Mutating a nanobody against a Sphingomonas IclR-type protein

The target was an HTH iclR-type domain-containing protein from Sphingomonas.

Target sequence: MTGGTPDSGAQDHDAPTRERLVQEARRSIIARRALTGRLPPAFIPDPALDFLKALYVAQAEGRGMSRRELCDQTTVAPSVAARWIGALVAEALAFERAGEVHLSAHGLSVVEDGMRAVIAATSDLP

Starting nanobody, numbered sequentially along the chain: EVQLVESGGGLVQAGGSLRLSCVASGITFSDNSMAWYRQPPGNERDWVATIFRRKKNYADSVKGRFTVSRDNAKNTLYLQMNSLEPEDTATYYCWDDNNRIWGQGTLVTVSS

Folding the sequences together gives this model.
Amino acid sequence: MTGGTPDSGAQDHDAPTRERLVQEARRSIIARRALTGRLPPAFIPDPALDFLKALYVAQAEGRGMSRRELCDQTTVAPSVAARWIGALVAEALAFERAGEVHLSAHGLSVVEDGMRAVIAATSDLP
Amino acid sequence: EVQLVESGGGLVQAGGSLRLSCVASGITFSDNSMAWYRQPPGNERDWVATIFRRKKNYADSVKGRFTVSRDNAKNTLYLQMNSLEPEDTATYYCWDDNNRIWGQGTLVTVSS
Repeated sequence: MTGGTPDSGAQDHDAPTRERLVQEARRSIIARRALTGRLPPAFIPDPALDFLKALYVAQAEGRGMSRRELCDQTTVAPSVAARWIGALVAEALAFERAGEVHLSAHGLSVVEDGMRAVIAATSDLP
Repeated sequence: EVQLVESGGGLVQAGGSLRLSCVASGITFSDNSMAWYRQPPGNERDWVATIFRRKKNYADSVKGRFTVSRDNAKNTLYLQMNSLEPEDTATYYCWDDNNRIWGQGTLVTVSS
């Protein structure tokens, strides 16, 4: 079979669907913005996780994101955003093609494992 | 027509080694992010390893036992699998992140 998006990795029969993992990423982005939107930019943590989650959501929509679109995901200074996008590419969590940033297979695995972990951790809360 | 063809699978005893190959045609993949996946019988495909430029990344289950590499002159991706365990039994696929294409797969069976 050609085409299609790769799966991130290990599964079991009770594992969340990809759609649920994507929705957890969307929830996480919204929650972080609600919290960090009240802070001056100097106090906002490095945005690498924001970028990975945004790229994951974009991939589910069948697209990548330009560097400019990624920078718009955060209020940190553009030079800070650019540095972290470069670091994701240098670590092969992402790659660039045709002016867009995409998750690599490794980056996809990292984000989906993270979303599974968040879902599992929060399912224990009363 | 971009194609990826895996080879090198087979039956091996636990503790043994195999090297898988994935030959690409219709592309030059030297700048591509390339990956290996595996699909155990009756299960979903699992990510195994990725290589992009000089960076290699591995699933925790294979770290220290498997090595991904490539030979750009031969347009070939490799997976060296050492200290094989029965749980490594799967069909192994190569994946090109940039072109979003799967190979046909090669079966590895590890007997106890």

Every structure and every effect on binding described here came from computation, and none was measured.

The first variant carried T50K, R100K and I101P. In the starting nanobody, which served as the initial baseline, Thr50 of CDR2 lay against the target's His106 and hydrogen-bonded to its backbone. In CDR3, Arg100 grazed the target's Gly3 to Thr5, and Ile101 had no regular partner. Grafting on these mutations greatly loosened the predicted grip, and the nanobody could no longer be placed reliably. Lysine may have been too long for threonine's place, though proline could also have distorted CDR3.

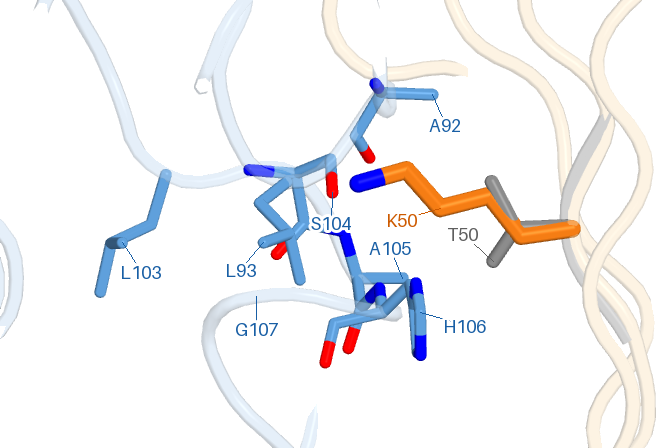
T50K is overlaid on the baseline pose, with the old side chain gray, the new one orange, and target residues including Ala105 and His106 blue. The close-ups each come from a single predicted structure, whose polar contacts are dashed; only those that persist from model to model count as bonds in the text.

The binder was next altered by A35I, N57M and D97W. Ala35 brushed the target's Ala105, and Asn57 hydrogen-bonded to its His106. Asp97 sat against target Phe95, Ser104 and Ala105, hydrogen-bonding to the Ala105 backbone. The modelled grip was much loosened, with no dependable pose. Tryptophan probably could neither fit the aspartate's space nor replace its bond.

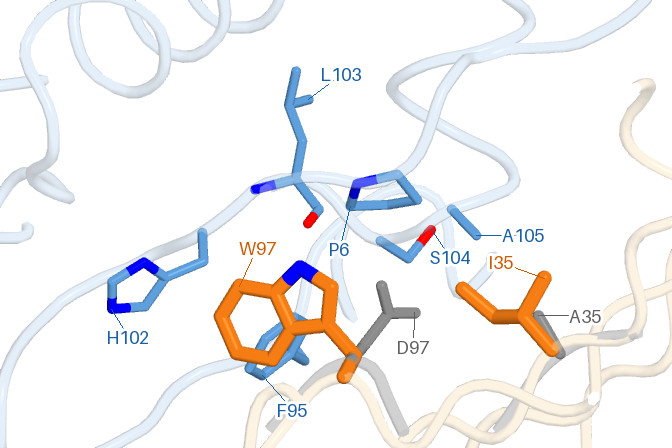
D97W and A35I are overlaid near target Phe95, Ser104 and Ala105.

S33V, N57F and I101L changed a CDR1 serine resting on the target's Phe95, the asparagine bonded to its His106, and the unengaged Ile101. The model expected binding to fall sharply. No convincing complex emerged, so crowding by valine or phenylalanine was only a possible explanation.

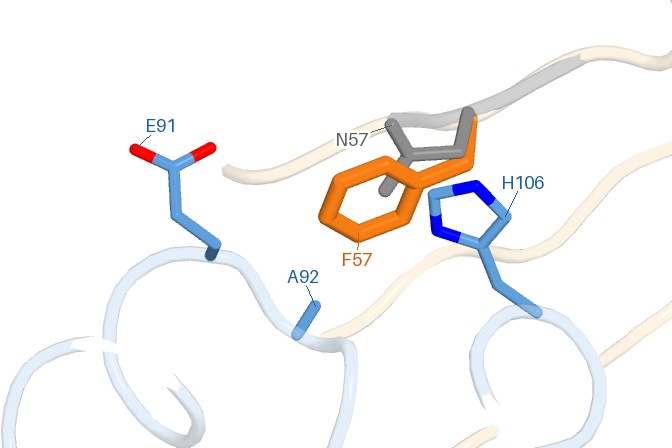
N57F is overlaid beside target Glu91, Ala92 and His106.

A35M, D97F and I101L again replaced Ile101 along with Ala35 and Asp97, both neighbours of the target's Ala105. Under these mutations the interface was predicted to become far weaker, and its geometry was uncertain. As before, larger hydrophobic side chains may have overfilled a site suited to a short hydrogen-bonding group.

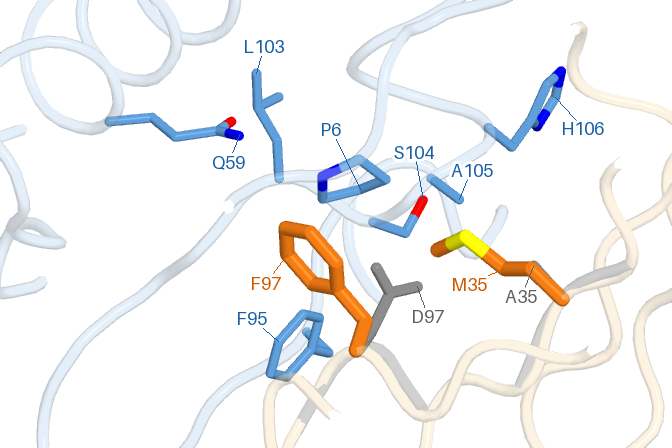
D97F and A35M are overlaid near target Phe95, Ala105 and His106.

Next assessed was F52E with I101V. Of the two old residues, only Phe52 engaged the target, lying against its Ala92 and Phe95. Computed binding was far weaker than the baseline's, without a trustworthy pose. Putting a charge against nonpolar side chains was the likely cost, since a carboxylate gives up its water reluctantly.

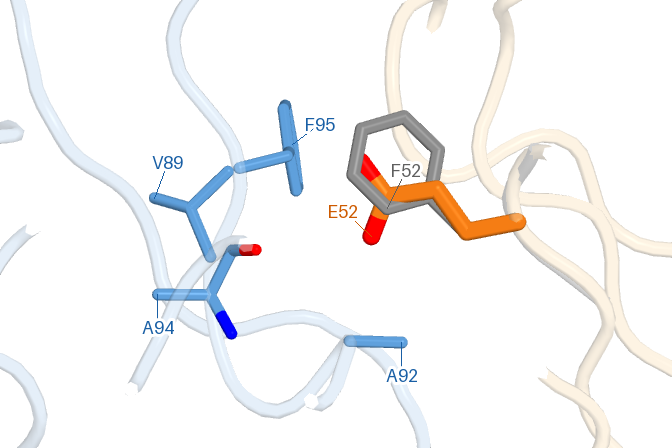
F52E is shown with target Val89, Ala92 and Phe95.

F52I and D97G replaced both the ring beside the target's Ala92 and the aspartate bonded to its Ala105. Adding them to the baseline loosened the predicted grip severely and left the pose unresolved. Glycine cannot crowd a site, which suggested that position 97 needed more than a small residue, although Ile52 might have been responsible instead.

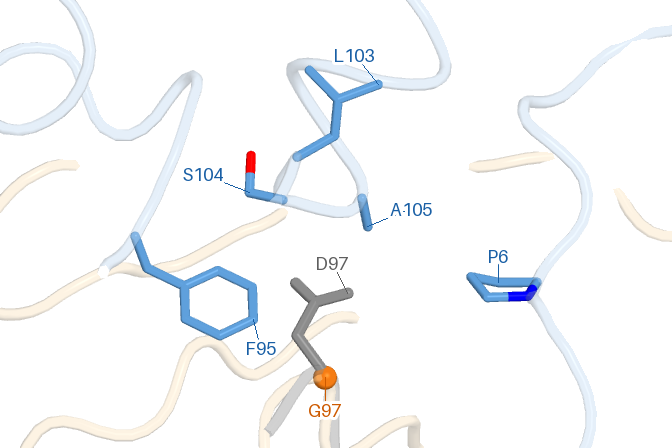
D97G is overlaid beside target Phe95, Ser104 and Ala105.

The binder then received S30K, F52L and R53N. Ser30 had no lasting contact, Phe52 rested on the target's Ala92 and Phe95, and Arg53 skimmed its Val89. The modelled grip tightened, and this variant became the baseline. Leu52 kept only the Ala92 contact, while Lys30 and Asn53 made no steady contacts. The nanobody shifted, parting its Tyr37 from target Pro6 and its Glu44 from target Asp7 and Gln11. Less repulsion between Glu44 and Asp7 may have helped, but no single mutation could be credited.

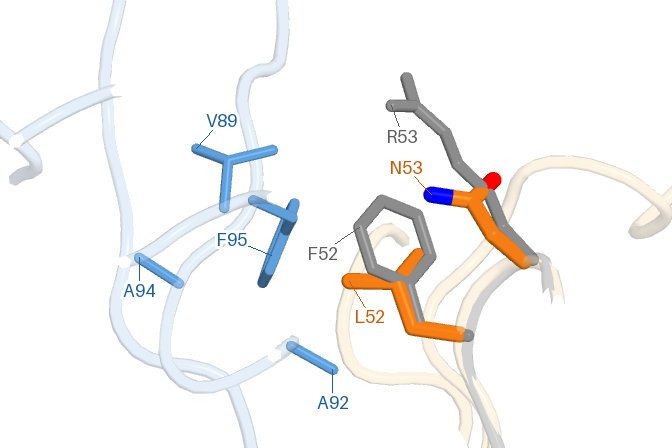
F52L and R53N are shown with target Val89, Ala92 and Phe95.

S33L, K55R and N98G followed. Ser33 now grazed the target's Phe95, Ser104 and Ala105, Lys55 formed a salt bridge with its Glu91, and Asn98 leaned on its Phe95. Binding was expected to drop steeply, and no reliable arrangement was found. Arginine preserved the charge, so its different shape, leucine's bulk or glycine's flexibility seemed likelier causes.

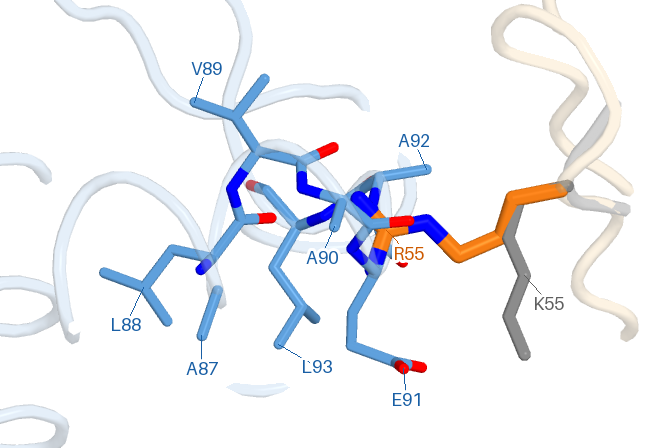
K55R is overlaid near target Ala90, Glu91 and Ala92.

L52Y, N57R and N98P changed residues touching the target's Ala92, His106 and Phe95, respectively. The predicted interface became weaker. Yet Tyr52 reached target Val89, Ala92 and Phe95, Arg57 formed a salt bridge with target Glu91, and Pro98 touched target Phe95 and Arg97. The pose shifted, the hydrogen bond from position 57 disappeared, and the binder's Lys55 left Ala92. Those losses perhaps outweighed the gains, a reminder that added contacts need not improve a design.

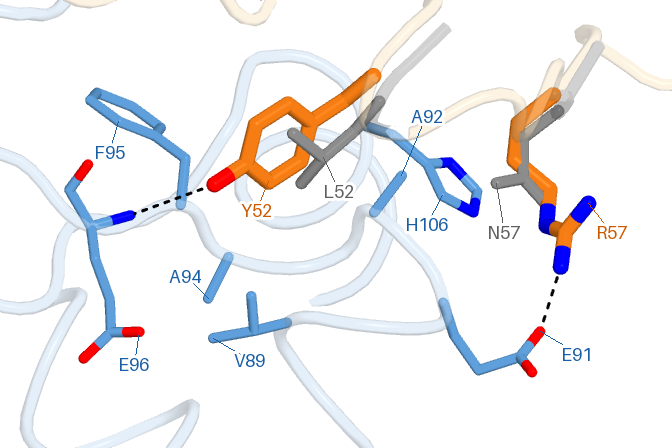
L52Y and N57R are shown with target Glu91, Phe95 and His106.

Another variant combined L52I, W95L and N98D. Leu52 touched the target's Ala92, the framework residue Trp95 brushed its Ala105, and Asn98 met its Phe95. Predicted binding was much weaker than the baseline's, with no clear pose to explain it. Isoleucine branches closer to the backbone than leucine and may have fitted poorly, but either accompanying mutation could have mattered.

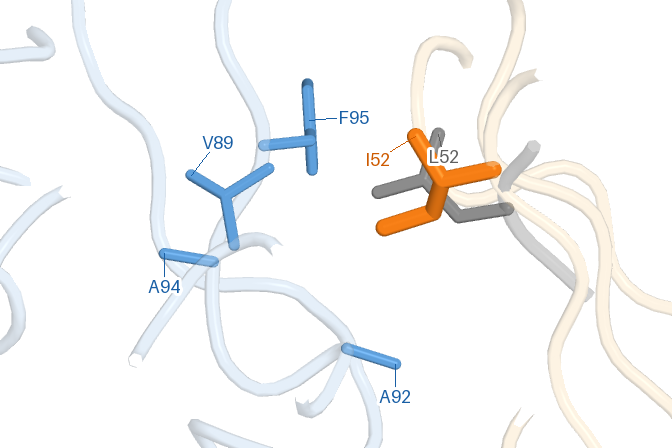
L52I is shown beside target Val89, Ala92 and Phe95.

T50H, D97H and N98I replaced the residues bonded to the target backbone at His106 and Ala105, plus the asparagine on its Phe95. Introducing them greatly loosened the computed grip. The nanobody had no settled placement, plausibly because histidine rings could not reproduce the close approach of threonine and aspartate.

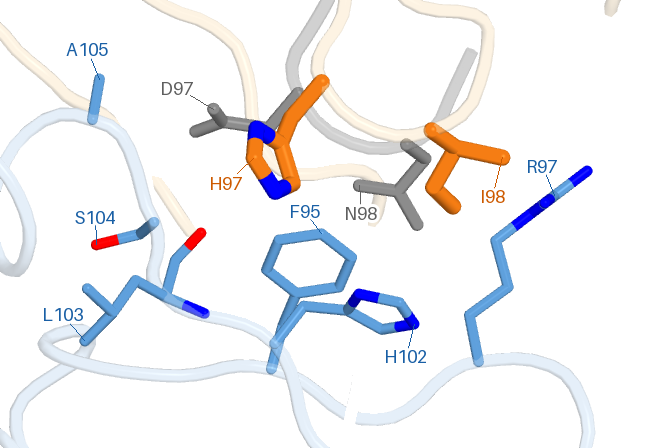
D97H and N98I are overlaid near target Phe95, Arg97 and Ala105.

The binder was then altered by S33D and N57H, at the serine grazing the target's Phe95 and the asparagine bonded to its His106. Its predicted grip became much looser, and the pose was doubtful. Either a charge beside Phe95 or a ring pressed against His106 could have been unfavorable.

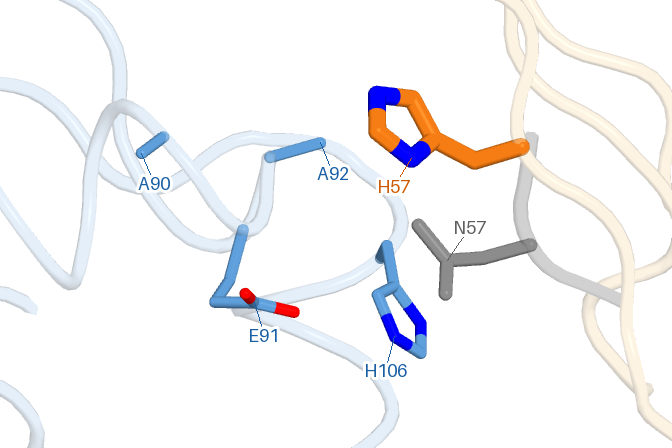
N57H is shown with target Glu91, Ala92 and His106.

N53L and N57V exchanged the unengaged Asn53 and the same Asn57, still bonded to target His106, for hydrophobic residues. The model expected binding to rise, and both mutations joined the baseline. Leu53 found no steady partner, while Val57 lay against His106 without a hydrogen bond. The pose shifted, bringing the binder's Tyr37, Leu52 and Trp95 against the target's Pro6, Val89 and Gly4, respectively. The asparagine's bond thus appeared dispensable, and better overall seating may have supplied the gain.

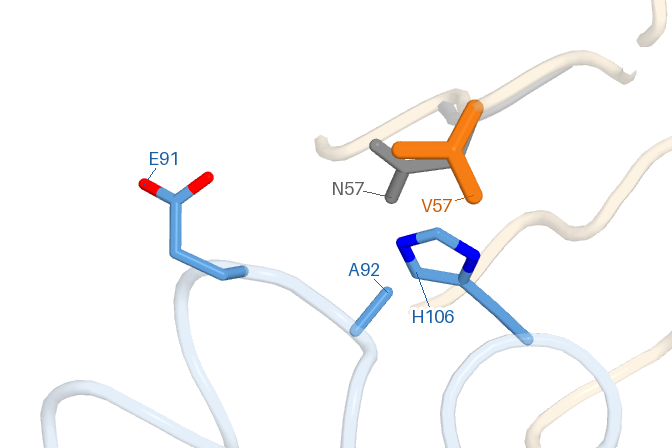
N57V is shown beside target Glu91, Ala92 and His106.

F29I, V57A and R100E came next. Phe29 had no regular target contact, Val57 touched the target's His106, and Arg100 now hydrogen-bonded to its Thr5. The modelled interface became neither clearly stronger nor weaker, so the baseline stayed. Ile29 remained unengaged, Ala57 still reached His106, and Glu100 formed a salt bridge with target Arg97. That bridge may have offset the lost Thr5 bond and a lost contact between the binder's Leu52 and target Phe95.

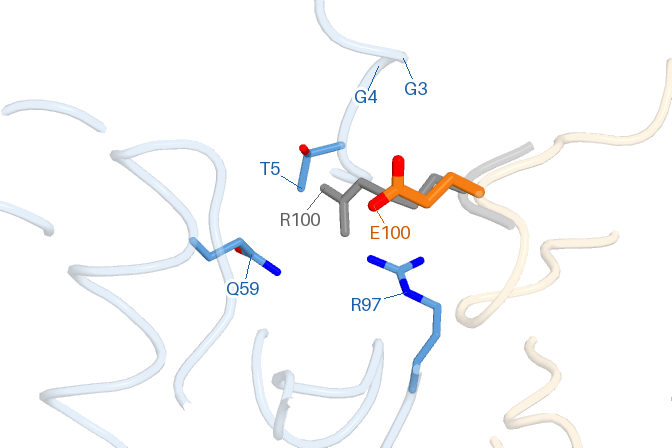
R100E is shown with target Thr5, Gln59 and Arg97.

The following variant bore L53Y, D97S and R100K. Leu53 lacked a partner, Asp97 held the target's Ala105 backbone, and Arg100 bonded to its Thr5. Computed binding was far below the baseline's, with no credible pose. Even a small polar serine seemed unable to stand in for aspartate, although it was not tested alone.

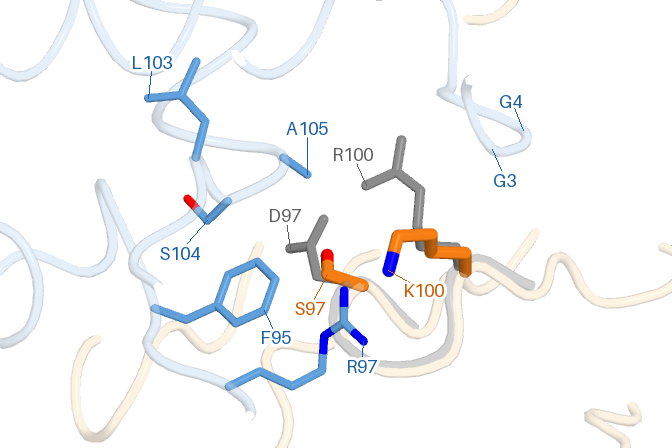
D97S and R100K are overlaid near target Gly4, Phe95 and Ala105.

F29I, L53R and N98H changed two residues without steady contacts, along with Asn98, which touched the target's Phe95 and made a backbone hydrogen bond to its Arg97. Grafting them onto the baseline improved the predicted grip, and all three were kept. His98 preserved those interactions and also lay against Arg97, while Ile29 and Arg53 stayed unengaged. The binder's Leu52 lost touch with target Val89 and Phe95. Histidine's broader face offered a plausible explanation, though indirect effects of the other mutations remained possible.

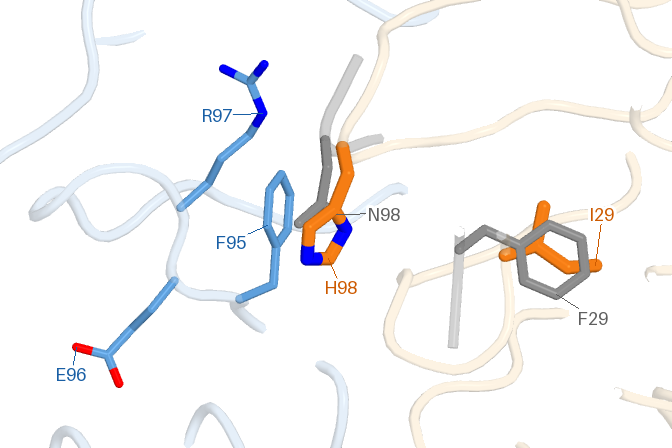
N98H and F29I are shown with target Phe95, Glu96 and Arg97.

This binder was altered by S33G, L52F and I101F, at residues touching the target's Phe95, Ala92 and Thr2, respectively. Its modelled grip loosened. Phe52 regained Phe95, but Gly33 lost contact and Phe101 only skimmed target Thr2 and Gly3. The binder's Thr50 also lost its bond to the target backbone, and His98 no longer lay against target Arg97. The restored aromatic contact apparently could not repay those losses.

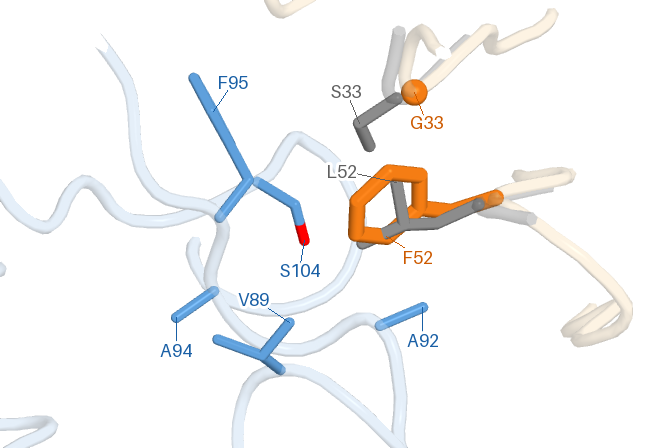
L52F and S33G are shown with target Ala92, Phe95 and Ser104.

L52N, K55Y and V57P all fell in CDR2, where Leu52 touched the target's Ala92, Lys55 paired with its Glu91, and Val57 met its His106. Binding was expected to fall greatly. Asn52 hydrogen-bonded to the target's Val89 backbone, Tyr55 lay on its Val89 and Ala90, and Pro57 on its Glu91 and Ala92. The salt bridge was gone, and the binder's Thr50 lost His106 entirely, suggesting that the loop had slid out of place.

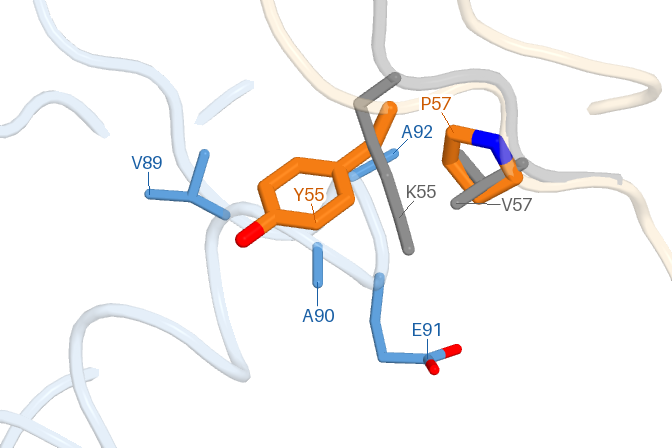
K55Y and V57P are shown near target Val89 to Ala92, with the old binder overlaid on the new pose.

The best design overall carried F29I, S30K, F52L, N57V and N98H, with position 53 back at its original arginine. Its predicted binding was far better than the starting nanobody's, and its interface was modelled with confidence.

Final sequence: EVQLVESGGGLVQAGGSLRLSCVASGITIKDNSMAWYRQPPGNERDWVATILRRKKVYADSVKGRFTVSRDNAKNTLYLQMNSLEPEDTATYYCWDDHNRIWGQGTLVTVSS

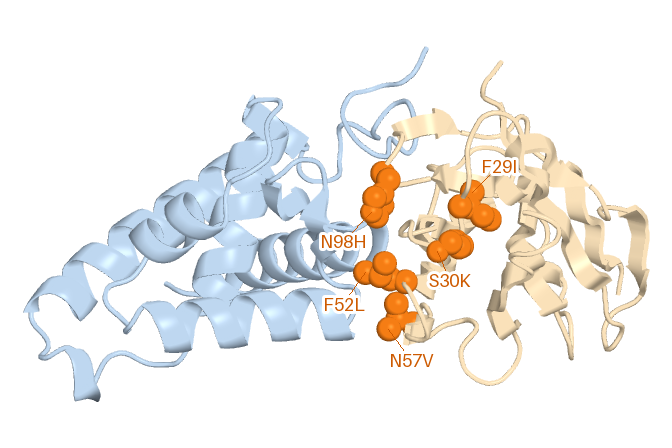
The final complex shows the target in pale blue, the binder in pale orange, and side chains that differ from the start as orange spheres.

Against this target, the predictions favored short polar side chains that reached the backbone at Ala105 and His106, namely the binder's Asp97 and Thr50. Every variant replacing either fared far worse, though always alongside other mutations. Around them, the predictions favored Ser33 on target Phe95, Leu52 on target Ala92, Lys55 paired with target Glu91, a compact valine or perhaps alanine at 57 against target His106, and His98 across target Phe95 and Arg97. Framework aromatics completed the surface, with Tyr37, Trp95 and Trp102 around the target's Pro6 and Trp47 on the helix bearing its Ala105, His106 and Ser109.

The predictions disfavored variants with larger residues at binder positions 33, 35 or 50, long or ring-shaped side chains at 57, polar or charged ones at 52, or a replacement for Lys55. Because the mutations came in groups, these were tendencies rather than isolated effects. The favored designs kept the bonds to the target backbone and the Lys55 salt bridge while modestly adjusting the packing around them.